# Designing a minibinder against a Streptomyces acyl carrier protein

The most distinctive residue of this site was the serine of an Asp-Ser-Leu motif, where acyl carrier proteins bear their phosphopantetheine arm. The target was an acyl carrier protein from an unclassified Streptomyces, and the binder was an 87-residue minibinder. All structures and binding effects here were predicted by computation, not measured in a laboratory.

Target sequence: MTDSASPVPAWFARFGQIVKDTCPDPQVGEEPDLALPMADLGIDSLGIVNLVVVIEDEYGLMFPQDLLVPEVFATPLTLWDALREHLLGLDATVPVSQPSARPAS

Starting binder: SSKSSSNEEQVEFIKELLSAVIEKLKEEAGDDEEIKKEIEELEELLEALNKGEIDVDYEGMPSITLKVLKYAPRKYIRKILRKMFRR

A model of the two together, with the target as the first chain:
Amino acid sequence: MTDSASPVPAWFARFGQIVKDTCPDPQVGEEPDLALPMADLGIDSLGIVNLVVVIEDEYGLMFPQDLLVPEVFATPLTLWDALREHLLGLDATVPVSQPSARPAS
Amino acid sequence: SSKSSSNEEQVEFIKELLSAVIEKLKEEAGDDEEIKKEIEELEELLEALNKGEIDVDYEGMPSITLKVLKYAPRKYIRKILRKMFRR
Repeated sequence: MTDSASPVPAWFARFGQIVKDTCPDPQVGEEPDLALPMADLGIDSLGIVNLVVVIEDEYGLMFPQDLLVPEVFATPLTLWDALREHLLGLDATVPVSQPSARPAS
Repeated sequence: SSKSSSNEEQVEFIKELLSAVIEKLKEEAGDDEEIKKEIEELEELLEALNKGEIDVDYEGMPSITLKVLKYAPRKYIRKILRKMFRR
């Protein structure tokens, strides 16, 4: 994953805001450290439930059941990595003969 | 009251969601044996939570939460979250 002029940066910015809004005790003026365990950010069972529901609403998707596992929810970054791959897979599975007739332009 | 004071709220939240999920699945199960087996597992989990046999510090609590999310009606969850969070 070297570089992408795709929607990934906008997706990440939205994801970061979702995590920030889920933290019950946010640090003023700073983004949460997305590499910390969820519990260290104050994200407990209620917070995890909130993350899933808000992500589904903000991205217009059904959270994949295969990703509802503790390994994915270890930190916000592990969750982002799984979400990013899922979102990219959805884009890749809109297959049918390239509906935009010009992928090169 | 800023640290682990929410543990009891987490357990009560999970119990409430689990009860609603069980009721929903029972309405939809019909003859689907896979769904019936899931209902039995969820009922055993709810019973263990009610008896205090599962500690809130139990390392499996994230797995329990995610399992409940697998079946929970999203509209019901959203209503609860609005009441519990700033919305």

Each variant was made from the running best, initially the starting design. Residues belong to the binder unless labelled as the target's.

## Variant 1

Compared with the starting design, p.Leu66Asn/p.Leu69Phe/p.Leu81Lys produced far looser predicted binding. The leucines, on helices 3 and 4, had covered a largely hydrophobic surface including target Val49, Val52, Val53 and Phe73. Polarity, bulk or charge may have disrupted that packing, but no reliable pose emerged to show which.

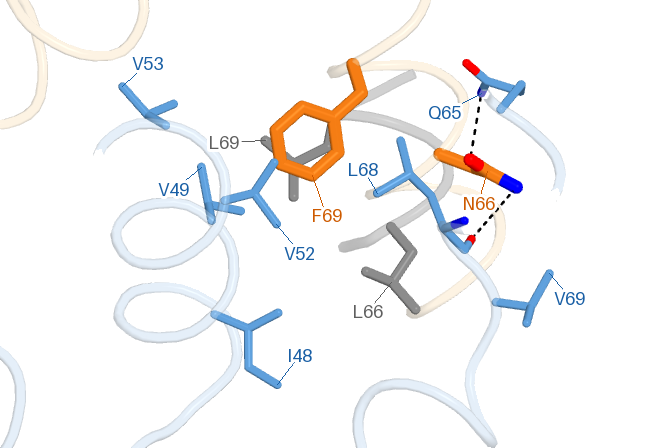
p.Leu69Phe and p.Leu66Asn near target Val49, Val52 and Leu68, with old side chains gray, new ones orange and target residues blue. Here and below, any dashes link polar atoms that lie close in one sampled model; a bond that most other predictions lack is treated as absent in the text.

## Variant 2

With p.Ile14Val/p.Leu66Phe, binding was expected to stay about level with the running best. Val14 lost a marginal contact with target Ser45, while Phe66 kept the leucine's partners and added target Ile48. That patch apparently accepted a ring, but neither substitution was kept.

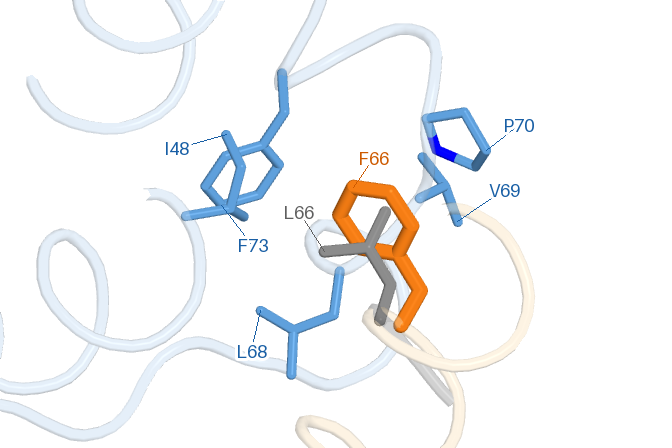
p.Leu66Phe among target Ile48, Leu68, Val69, Pro70 and Phe73.

## Variant 3

p.Gln10Asn/p.Leu66Met/p.Lys70Met/p.Arg78Leu left predicted potency about the same and was not retained. Asn10 still hydrogen-bonded to target Asp44, Met66 covered the same patch, and Met70 kept target Leu68 but lost target Gln65. Leu78 exchanged a salt bridge with target Asp57 for contact with target Val53, and Pro62 reached target Pro70, so nonpolar gains perhaps offset polar losses.

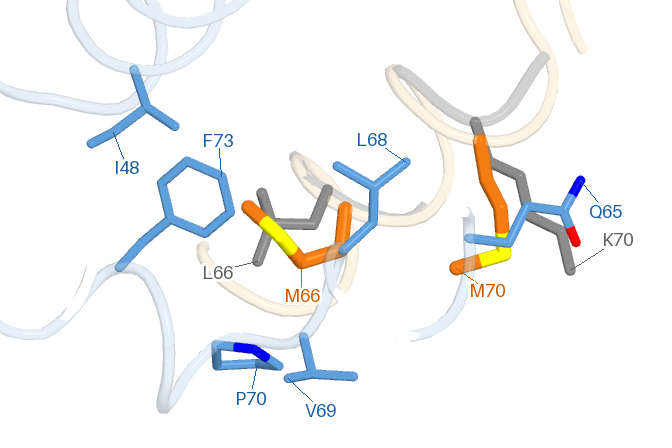
p.Leu66Met and p.Lys70Met beside target Gln65, Leu68, Pro70 and Phe73.

## Variant 4

Next came p.Ser5Phe/p.Tyr76Glu/p.Phe85Tyr, which was predicted to bind more tightly and became the running best. In the N-terminal loop, Phe5 lay against target Leu46, whereas serine had had no stable partner. Tyr85 left that leucine but stayed on target Asn50, Glu76 made no lasting contact, and Thr65 gained target Ile48. Covering the leucine from the loop plausibly helped, although no substitution was tested alone.

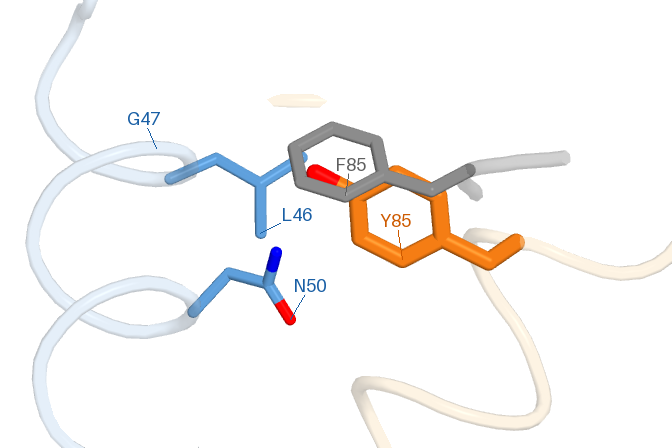
p.Phe85Tyr near target Leu46, Gly47 and Asn50.

## Variant 5

Predicted binding strength for p.Phe5Gln/p.Lys70Glu/p.Leu81Asp was far lower than for the running best, and the binder could not be placed reliably. Phe5 had covered target Leu46, and the Lys70 backbone had bonded to target Gln65. Leu81 had nestled among target Leu46, Val49, Asn50 and Val53, where burying a carboxylate was probably costly.

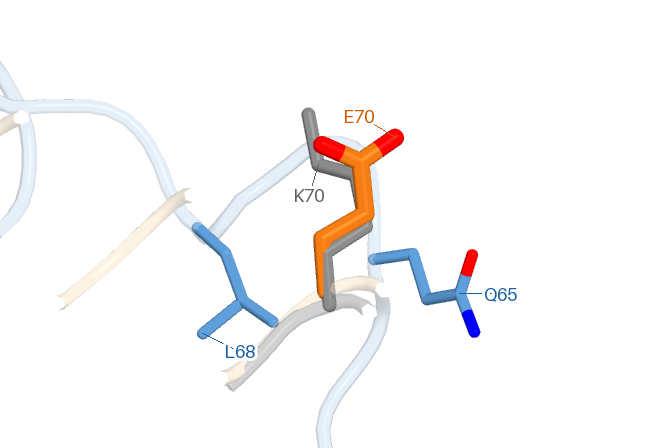
p.Lys70Glu beside target Gln65 and Leu68.

## Variant 6

Against the running best, p.Ser2Asp/p.Phe13Met/p.Arg74Val/p.Arg78His produced much looser computed binding, with no dependable pose. The arginines of helix 4 had paired with target Glu56 and Asp57, and Phe13 had rested on target Leu46 and Val49. Removing both positive charges while adding an aspartate near target Asp25 probably suited this acidic protein poorly.

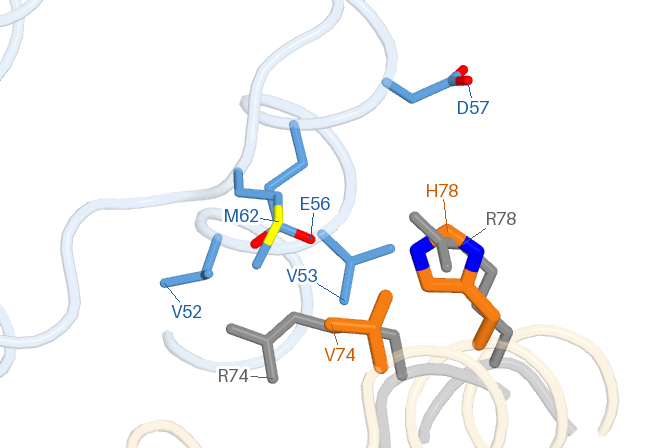
p.Arg78His and p.Arg74Val near target Val53, Glu56 and Asp57.

## Variant 7

Once p.Ser2Asn/p.Lys3Arg/p.Phe5His/p.Arg78Thr was introduced, binding was expected to decrease. Asn2 hydrogen-bonded to the backbone of target Asp21 and Thr22, His5 bonded to target Asp44, and position 3 remained peripheral. However, Thr78 lost the salt bridge and most contact with target Val53, and Leu81 left target Asn50. Hydrogen bonds compete with water, so the new ones may not have repaid those losses.

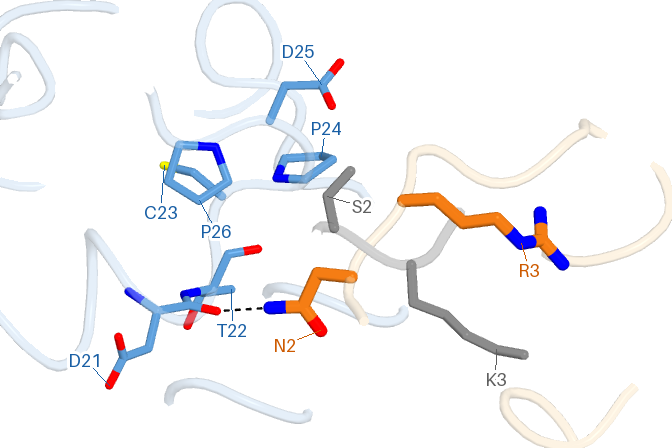
p.Ser2Asn and p.Lys3Arg beside target Asp21, Thr22 and Pro24.

## Variant 8

p.Phe13Leu/p.Leu69Arg/p.Arg74Phe/p.Arg78Val rendered the modelled binder far less potent and its placement uncertain. Both salt-bridging arginines and the Phe13 ring were gone. A charge also replaced the leucine facing target Val49, Val52 and Leu68, a likely mismatch with that hydrocarbon surface.

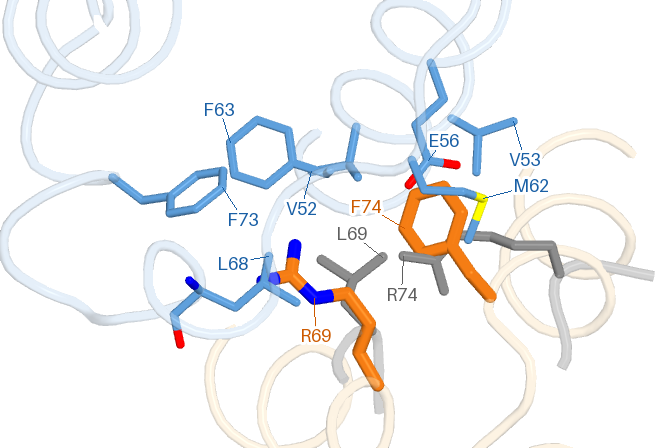
p.Leu69Arg and p.Arg74Phe, overlaid on the earlier design's pose, near target Val52, Glu56 and Leu68.

## Variant 9

The next candidate, p.Ser2Asp/p.Thr65Lys/p.Leu66Met/p.Leu69Glu, was predicted to be a far looser binder and gave no trustworthy complex. Met66 had been tolerated in variant 3. Likelier causes were the loss of Thr65, which had hydrogen-bonded to target Ser45, the motif serine, and another charge at position 69.

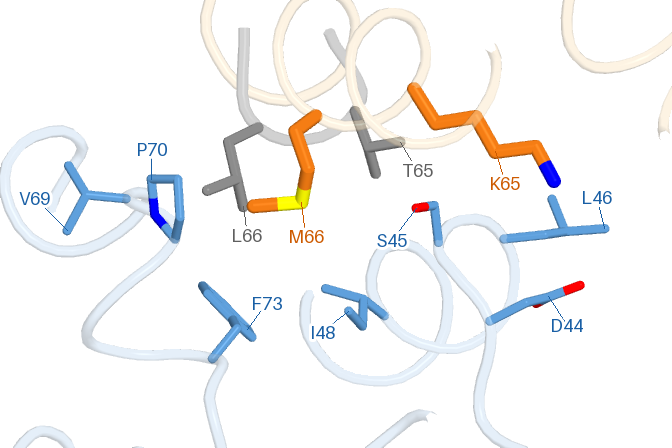
p.Thr65Lys and p.Leu66Met near target Ser45, Ile48 and Phe73.

## Variant 10

Computed binding strength for p.Lys3Tyr/p.Phe13Gln/p.Thr65Ile/p.Arg74Tyr fell far below that of the running best. Lys3 had only grazed target Pro24, but the others had supplied aromatic packing, a hydrogen bond and a salt bridge, respectively. With no credible pose, the cause remained unresolved.

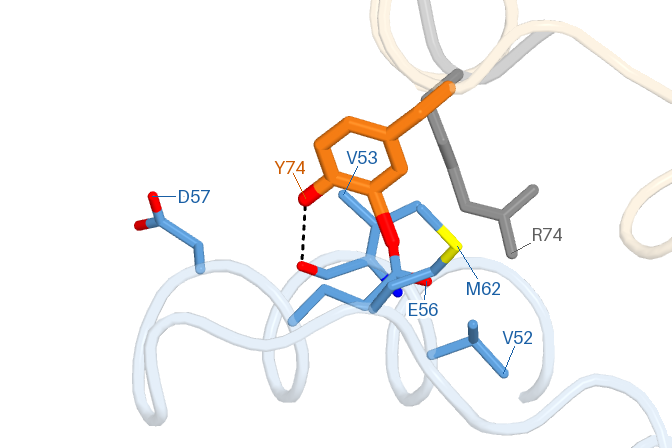
p.Arg74Tyr near target Val53, Glu56 and Met62.

## Variant 11

p.Ser2Leu/p.Phe5Tyr/p.Arg78Tyr/p.Leu81Phe produced looser predicted binding than the running best. Leu2 reached target Thr22, and Tyr5 stayed on target Leu46. Tyr78 gave up the salt bridge, while Phe81 lost target Leu46 and Val53, suggesting that a flat ring fitted there less well than a branched chain.

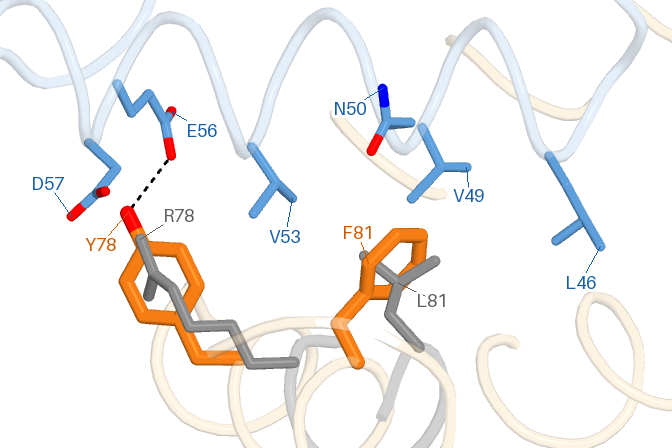
p.Leu81Phe and p.Arg78Tyr near target Val49, Asn50, Val53 and Asp57.

## Variant 12

With p.Phe13Asp/p.Leu81Ile, binding was expected to decrease. Asp13, on helix 1, lost target Val49 and only brushed target Leu46, which Ile81 and Phe5 also stopped covering. Exposing that leucine probably contributed, as may the loss of the Lys70 backbone bond to target Gln65.

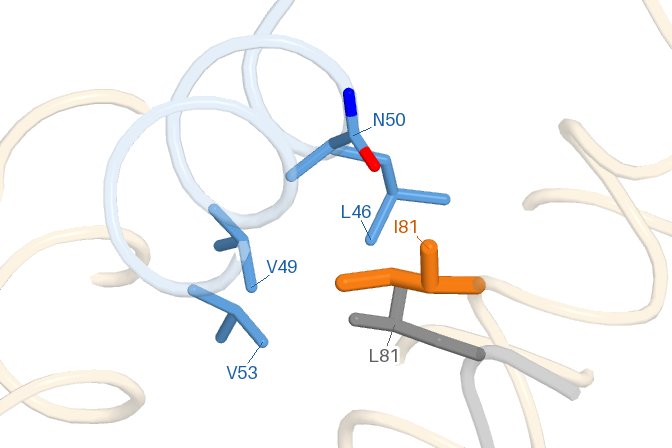
p.Leu81Ile among target Leu46, Val49, Asn50 and Val53.

## Variant 13

p.Ser2Leu/p.Tyr58His rendered the binder far more potent in the prediction and became the running best. Where serine had skimmed target Pro24 and Asp25, Leu2 settled against target Thr22 and Asn50. Ser1 and Ser4 gained hydrogen bonds to the backbone of target Asp21 and Gly42, respectively. Anchoring the N-terminus was a plausible explanation, although Leu2 had not rescued variant 11, and His58, despite lacking stable target contacts, may have acted indirectly.

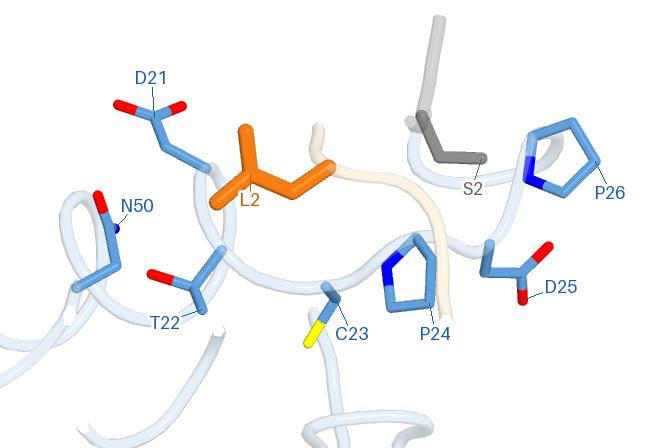
p.Ser2Leu beside target Asp21, Thr22, Pro24 and Asn50.

## Variant 14

When p.Ser63Ala/p.Thr65Met was evaluated, the result was a looser predicted binder. Position 63 stayed at the fringe of target Pro70. Met65 gained target Val49 but lost the hydrogen bond to target Ser45, against which Gln10 and Phe13 also stopped packing. The serine apparently preferred a small hydroxyl-bearing partner.

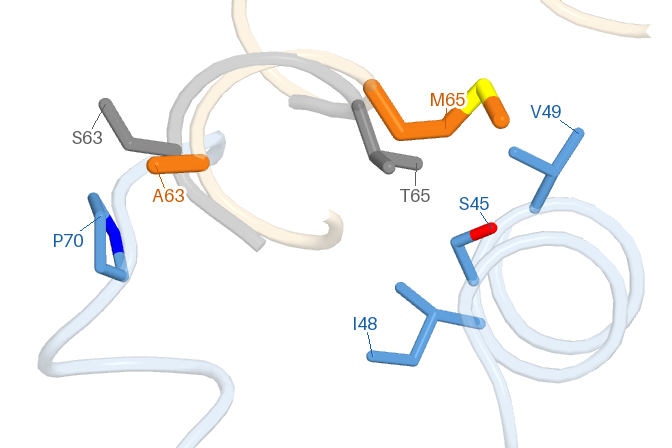
p.Thr65Met and p.Ser63Ala near target Ser45, Val49 and Pro70.

## Variant 15

Modelled binding strength for p.Glu41Leu/p.Met61Leu seemed level with the running best, which was retained. Position 41, on helix 2, had no regular target partner, and Leu61 grazed target Ser45 as methionine had. Elsewhere, a backbone bond to target Asp21 appeared and one to target Gly42 disappeared.

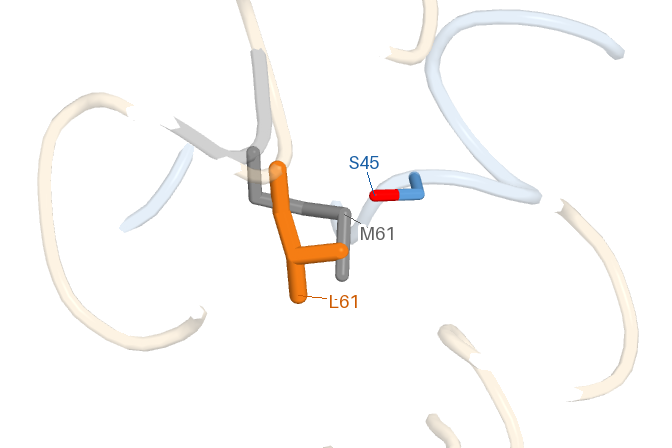
p.Met61Leu beside target Ser45.

## Variant 16

p.Glu23Lys/p.Asp55Pro/p.Arg78Lys produced roughly equivalent predicted binding and was not carried forward. Positions 23 and 55 lay outside the interface. Lys78 preserved contact with target Val53 and the salt bridge to target Asp57, consistent with lysine also offering a long chain with a positive tip.

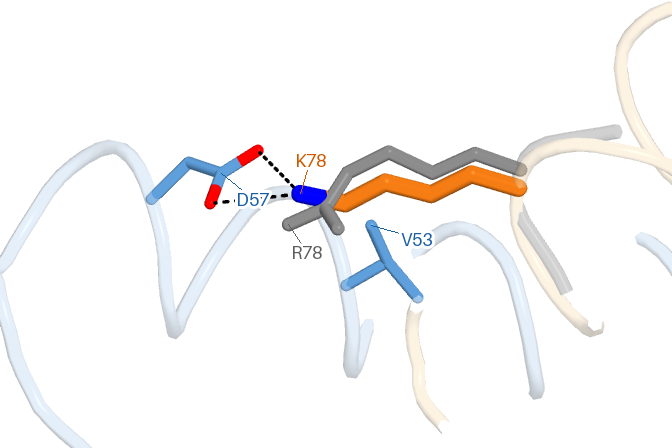
p.Arg78Lys beside target Val53 and Asp57.

## Variant 17

Once p.Asp31Asn/p.Ile35Lys/p.Arg78Lys/p.Met84Ala was introduced, binding was expected to increase, and this became the running best. Asn31 and Lys35 made no persistent contacts, Lys78 kept arginine's partners, and Ala84 still met target Leu46. Gln10, Ile14 and Leu81 gained packing, while Phe13 lost some and Ser4 lost its hydrogen bond. These shifts did not clearly explain the gain, though added positive charge may have suited the acidic target.

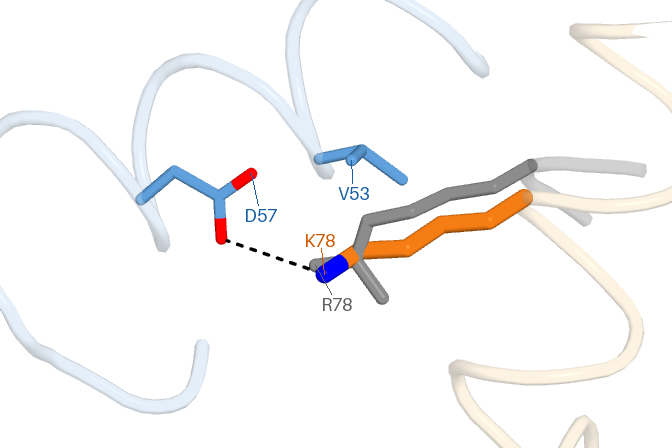
p.Arg78Lys with target Val53 and Asp57.

## Variant 18

p.Ala20Val/p.Met61Leu left predicted potency essentially unchanged, and neither substitution was kept. Val20 stayed off the interface. Leu61 now pressed against target Ser45, perhaps offsetting the packing that Gln10 lost there and that Ala84 and Tyr85 lost at target Leu46.

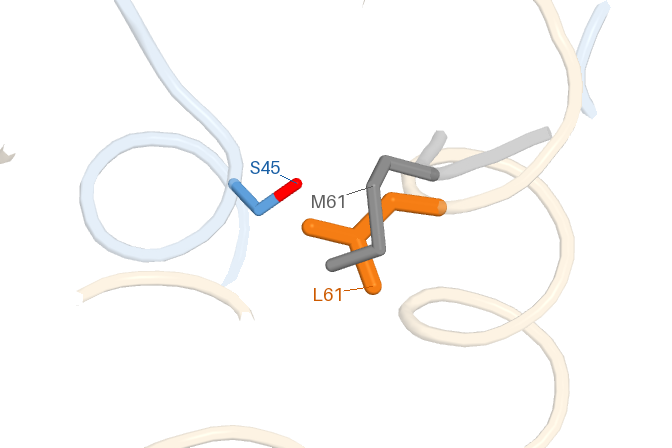
p.Met61Leu next to target Ser45.

## What the target wanted

The overall best was variant 17, which inherited the substitutions of variants 4 and 13. Its interface was modelled confidently, and its predicted binding was far better than at the start.

Final binder: SLKSFSNEEQVEFIKELLSAVIEKLKEEAGNDEEKKKEIEELEELLEALNKGEIDVDHEGMPSITLKVLKYAPRKEIKKILRKAYRR

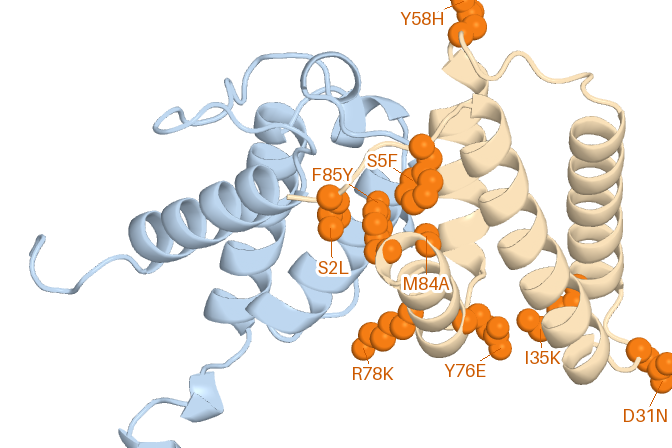
The final complex, with the target pale blue, the binder pale orange and side chains that differ from the start as orange spheres.

The predictions favored a hydrophobic center, with aromatic Phe5 and Phe13 over target Leu46, and Leu69 and Leu81 across target Val49, Val52 and Val53. Position 66 accepted leucine, methionine or phenylalanine. Around this center, they favored Leu2 against target Thr22 and Asn50, a threonine hydroxyl at 65 for target Ser45, and an amide at 10 near target Asp44. Long cationic side chains at 74 and 78 matched target Glu56 and Asp57, although leucine at 78 was tolerated once.

Because substitutions always came in groups, these preferences remained inferences. The predictions disfavored designs that put charge at 69 or 81, made 13 polar, replaced Thr65 with a larger side chain, or removed both salt bridges from helix 4.